# An antibody Fv against a bacterial J domain-containing protein

Target, a bacterial J domain-containing protein: MTSSRDYYGILGLKESASFEDIKKRFRQLALKYHPDRNPGDPISEEMFKLVAEAYHVLSDQERRRLYDHKGHEGLKERGYRGFKRTADVLRTFSSEFFDFLGIAGTGSQRHPSRGADLCF

Starting Fv, numbered sequentially along each chain (H: heavy, L: light, target residues unprefixed): VH: QVQLQQPGAELVKPGASVKLSCKASGYTFTAGMMNWVKQRPGQGLEWIGNINEVSGYVNYNEKFKRKATLTVDTSSSTAYMQLSSLTSDDSAVYYCVRLDLENVSKLYWGQGTLVTVSA VL: DIVMTQAAPSVSVTPGESVSISCRSSKSLQNSAGNTYLYWFLQRPGQSPQLLIYRASNLASGVPDRFSGSGSGTAFTLRISRVEAEDVGVYYCLQMKGYPYTFGAGTKLELK

All structures and outcomes here came from prediction, not from measurement.

## The heavy chain and the E46 helix

The first candidate changed N to T at position H:52, which grazed E46 and L50, and L to N at H:99, which packed against I43. Following these edits, predicted binding was weaker than for the starting design, which remained the incumbent. No reliable pose emerged, but a polar amide probably suited I43 less than leucine did.

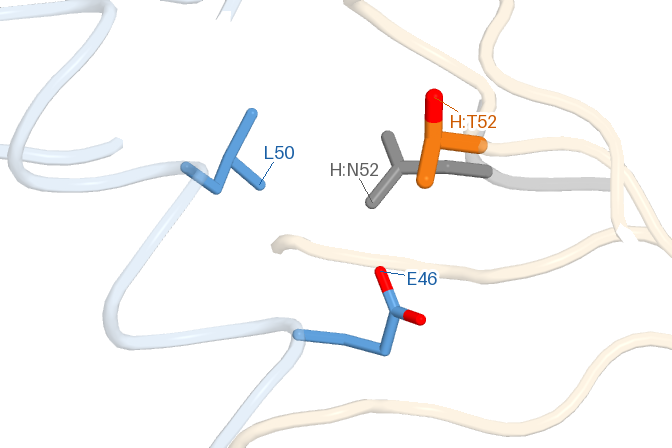
N to T at H:52 near E46 and L50, with the old side chain gray, the new one orange and target residues blue. Here and below, any dashes link polar atoms that lie close in one sampled model; the text follows the consensus of the predictions, so the two can differ.

Next came N to F at H:59, a hydrogen-bond partner of E46, and Y to W at L:101, which brushed P42. According to the prediction, this variant bound worse than the incumbent. Its pose was uncertain, though phenylalanine could not have donated that hydrogen bond.

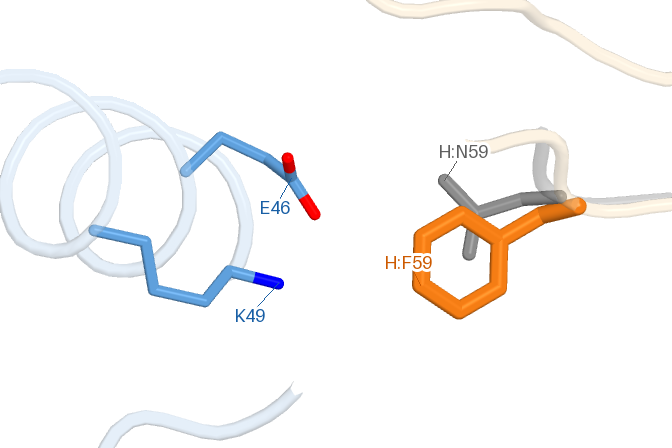
N to F at H:59, with E46 and K49.

Another candidate paired N to Y at H:59 with L to F at H:101, which lay against I43 and E46. Swapping these in left a far weaker predicted binder, with no dependable pose. Either ring may have crowded the helix.

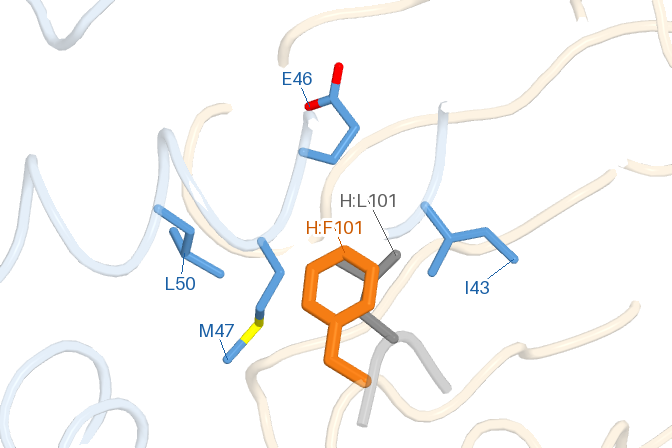
L to F at H:101, with I43, E46, M47 and L50.

L to M at H:101 accompanied F to W at H:29, which rested on D6, G9 and I10. Binding was modelled, and the result was a large loss. The placement was unresolved. Both positions stayed hydrophobic, suggesting that shape mattered too.

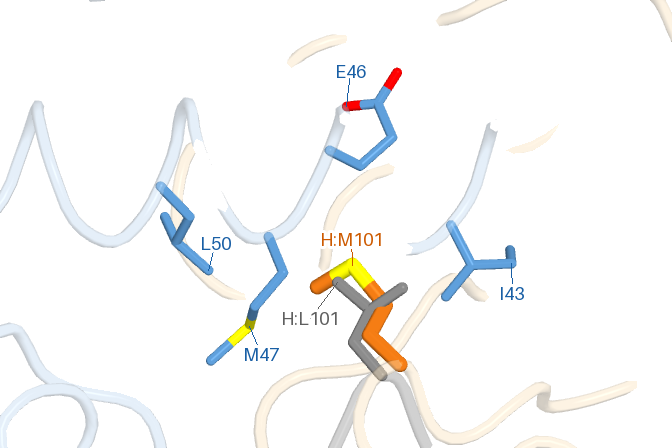
L to M at H:101, with I43, E46, M47 and L50.

V to I at H:58, which had no steady contact, came with L to F at H:99, against I43. Predicted affinity declined sharply. No pose was convincing, and the ring may have been too bulky beside I43.

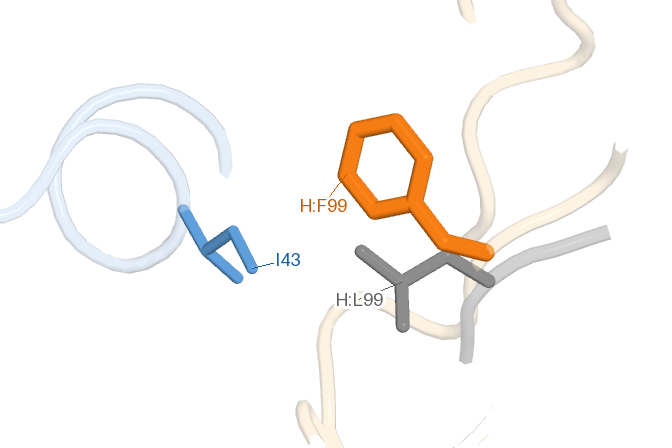
L to F at H:99, with I43.

N to L at H:52 was combined with V to L at H:54, which packed on D6, Y7, I10 and L50. The model estimated that these edits greatly diminished binding, and the pose was unsettled. Losing either the amide near E46 or the branch close to the backbone at H:54 could have been responsible.

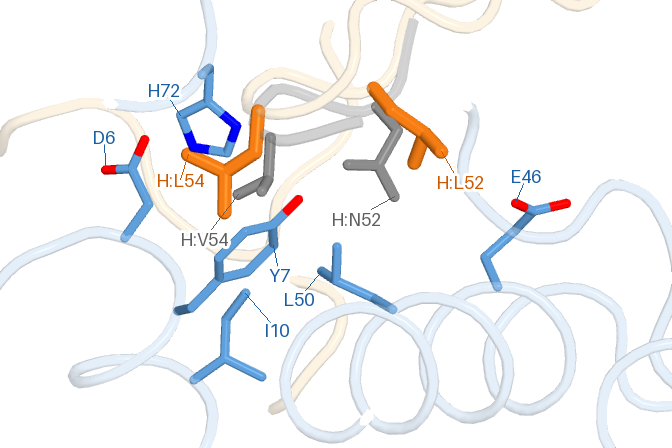
V to L at H:54 and N to L at H:52, with D6, Y7, I10, E46, L50 and H72.

## The P39 and R81 loops and the neighboring helix

One candidate changed N to S at L:31, which hydrogen-bonded to the P39 backbone, and K to R at L:97, which barely reached G40 and P42. Following these edits, predicted binding was far stronger, and this became the incumbent. L:S31 made no steady contact, while L:R97 hydrogen-bonded to the G40 backbone. Arginine's long reach and multiple donors plausibly suited the loop's carbonyls, although neither edit was tested alone. Elsewhere, H:N52 settled onto L50, H:F29 traded I10 for S3, and H:V54 left D6 and I10.

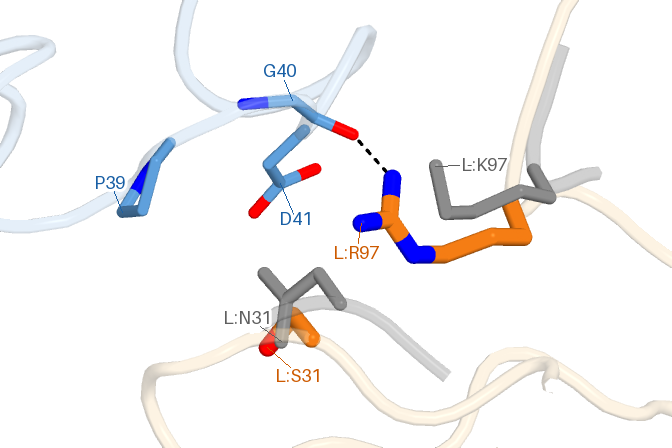
K to R at L:97 and N to S at L:31, with P39, G40 and D41.

R to K at L:97 reversed one of those edits, alongside Y to K at H:57, which hydrogen-bonded to R81 and lay along R81 through K84. According to the prediction, this variant bound far worse than the incumbent. It had no reliable pose, but lysine at H:57 would have traded a flat ring for positive charge near R81 and K84.

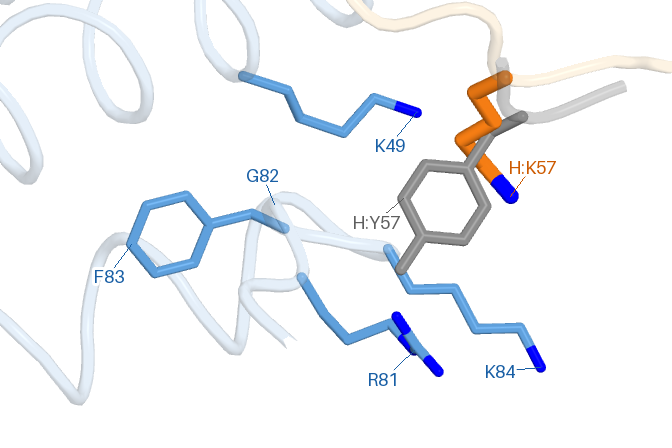
Y to K at H:57, with K49 and R81 through K84.

S to L at L:32, which skimmed P39, joined Y to L at L:37, which packed on and hydrogen-bonded to D41. Swapping these in left a much weaker predicted binder. L:L32 packed on P39, but L:L37 scarcely touched D41, and H:F29 lost S3. The new packing apparently did not compensate for the missing tyrosine.

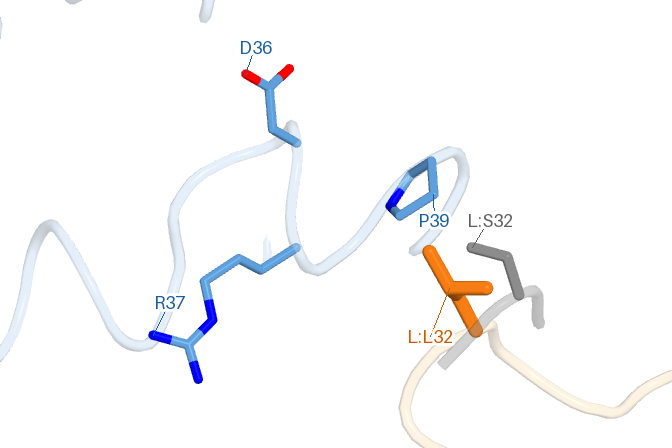
S to L at L:32, with D36, R37 and P39.

L to N at H:101, whose contacts now included M47, came with Y to A at L:99, which covered P42. Binding was modelled, and the result was a large loss without a trustworthy pose. Both edits removed nonpolar surface, probably leaving P42, I43 and M47 poorly covered.

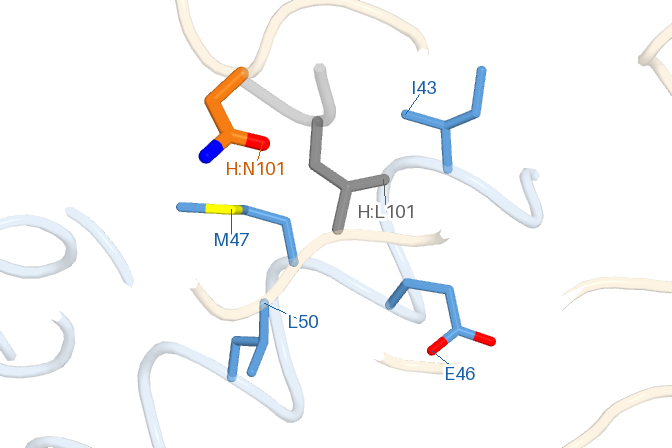
L to N at H:101, laid onto the incumbent's pose, with I43, E46, M47 and L50.

S to F at L:32, beside P39, was paired with Y to Q at L:39, which had no steady contact. Predicted affinity declined. L:F32 packed on R37, N38 and P39, while L:Q39 remained out of contact. The pose shifted: the heavy chain gained H72 and a hydrogen bond to E46, but H:F29 lost S3 and D6. The contacts alone did not explain the decline.

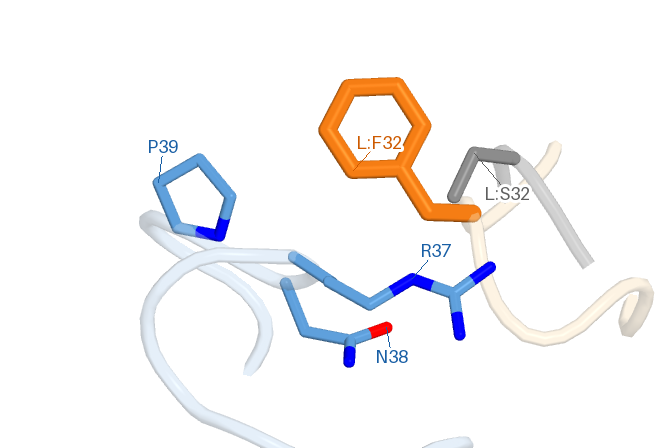
S to F at L:32, with the old binder laid onto the new pose, beside R37, N38 and P39.

Y to F at H:57, along the R81 loop, accompanied Y to D at L:101, which brushed P42 and I43. The model estimated that these edits greatly diminished binding, and no firm pose emerged. The cause could have been the missing hydroxyl at H:57, a charge beside nonpolar residues, or both.

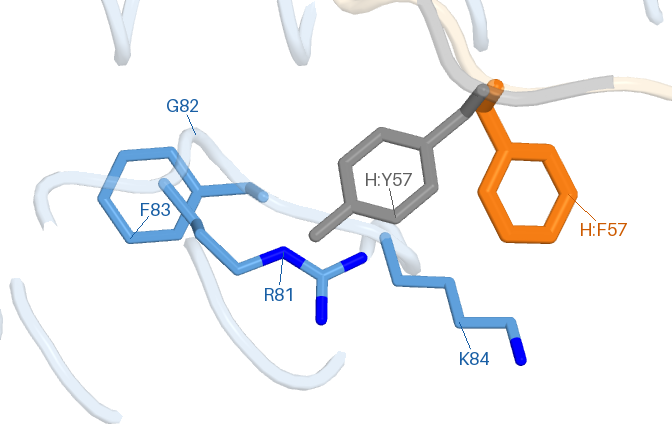
Y to F at H:57, laid onto the incumbent's pose, with R81 through K84.

## The P42 to L50 surface and its flank

L to W at H:101, against I43, E46 and M47, came with G to I at L:98, which grazed P42. Following these edits, predicted binding was far weaker and the pose indeterminate. Both added bulk where there may have been little room.

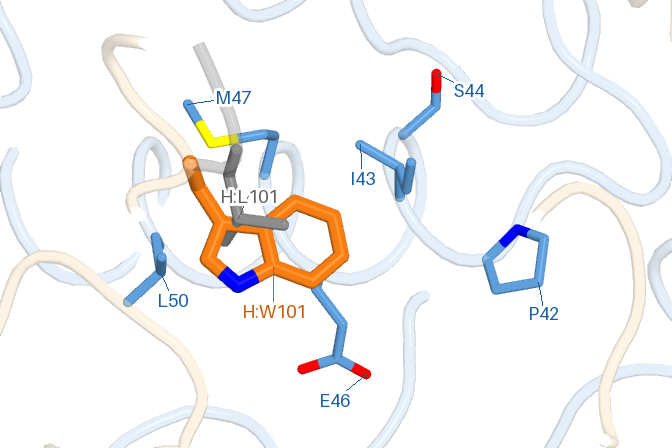
L to W at H:101, with P42, I43, E46, M47 and L50.

M to H at H:33, which packed on E46, joined L to I at H:99, against I43. According to the prediction, this variant bound far worse than the incumbent. With no reliable pose, the cause stayed unclear, though histidine was a stiffer, more polar substitute for methionine.

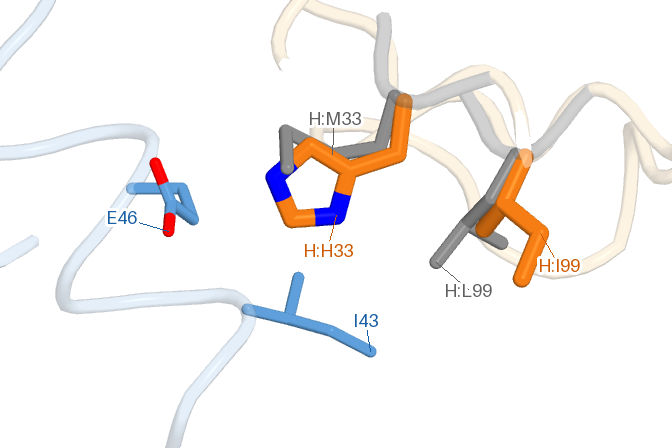
M to H at H:33 and L to I at H:99, laid onto the incumbent's pose, with I43 and E46.

V to I at H:54, then against Y7 and L50, was combined with E to R at H:102, against M47. Swapping these in left a stronger predicted binder, the new incumbent. H:I54 packed on H72, H:R102 kept M47, and the H:G56 backbone hydrogen-bonded to R81. H:F29 lost S3 and D6, and H:N52 lost L50. Isoleucine may have helped by adding reach while keeping valine's branching, but its share was not isolated.

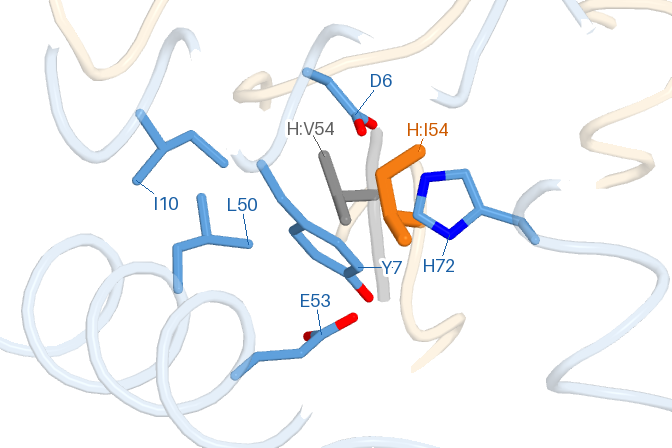
V to I at H:54, with Y7, L50 and H72.

R to E at H:102 restored the original residue against M47, alongside V to T at H:104, which packed on I43. Binding was modelled, and the result was a gain, making this the incumbent. Both positions kept their partners. H:N52 hydrogen-bonded to E46 and regained L50, and H:I54 moved from H72 to D6, while the H:G56 hydrogen bond and L:Y37's packing on D41 disappeared. The unchanged partners did not explain the gain, which may have reflected a subtle reseating.

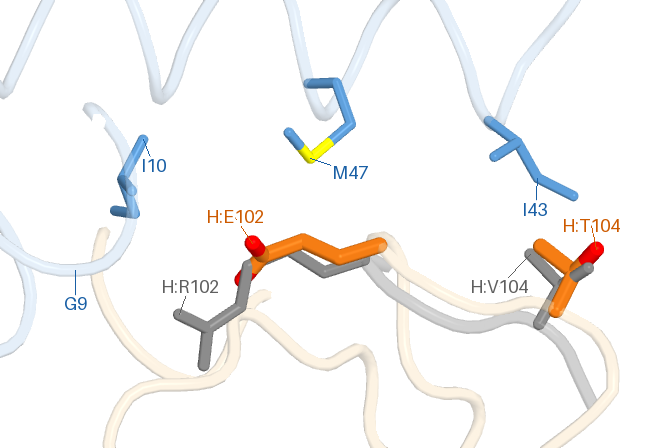
R to E at H:102 and V to T at H:104, with I43 and M47.

## The whole interface

The best design carried N to S at L:31, K to R at L:97, V to I at H:54 and V to T at H:104. It had a confidently modelled interface and was predicted to bind far better than the start.

Its sequence: VH: QVQLQQPGAELVKPGASVKLSCKASGYTFTAGMMNWVKQRPGQGLEWIGNINEISGYVNYNEKFKRKATLTVDTSSSTAYMQLSSLTSDDSAVYYCVRLDLENTSKLYWGQGTLVTVSA VL: DIVMTQAAPSVSVTPGESVSISCRSSKSLQSSAGNTYLYWFLQRPGQSPQLLIYRASNLASGVPDRFSGSGSGTAFTLRISRVEAEDVGVYYCLQMRGYPYTFGAGTKLELK

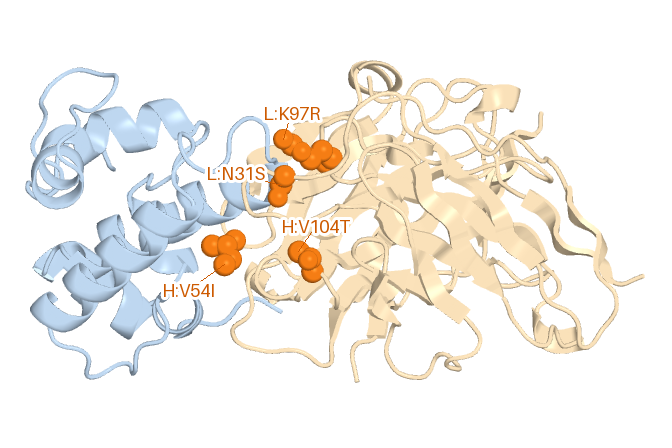
The final complex, with the target pale blue, the binder pale orange and the changed side chains as orange spheres.

Because edits came in pairs, single-position preferences remained inferences. The predictions favored leucines at H:99 and H:101 over the I43 patch, with threonine acceptable at H:104. Around E46, they favored methionine at H:33 and asparagine donors at H:52 and H:59. Beside D6, I10 and L50, they favored a side chain branched near the backbone at H:54, with isoleucine in the best design.

On the loops, the predictions favored arginine at L:97 for the P39 and G40 backbone, and tyrosines at H:57 along R81 through K84, at L:99 and L:101 over P42, and at L:37 near D41 and I43. They disfavored candidates that put aromatic rings at H:59, H:99 or H:101, made those leucines polar, replaced those tyrosines, or enlarged L:32, even when the extra bulk touched more of the target.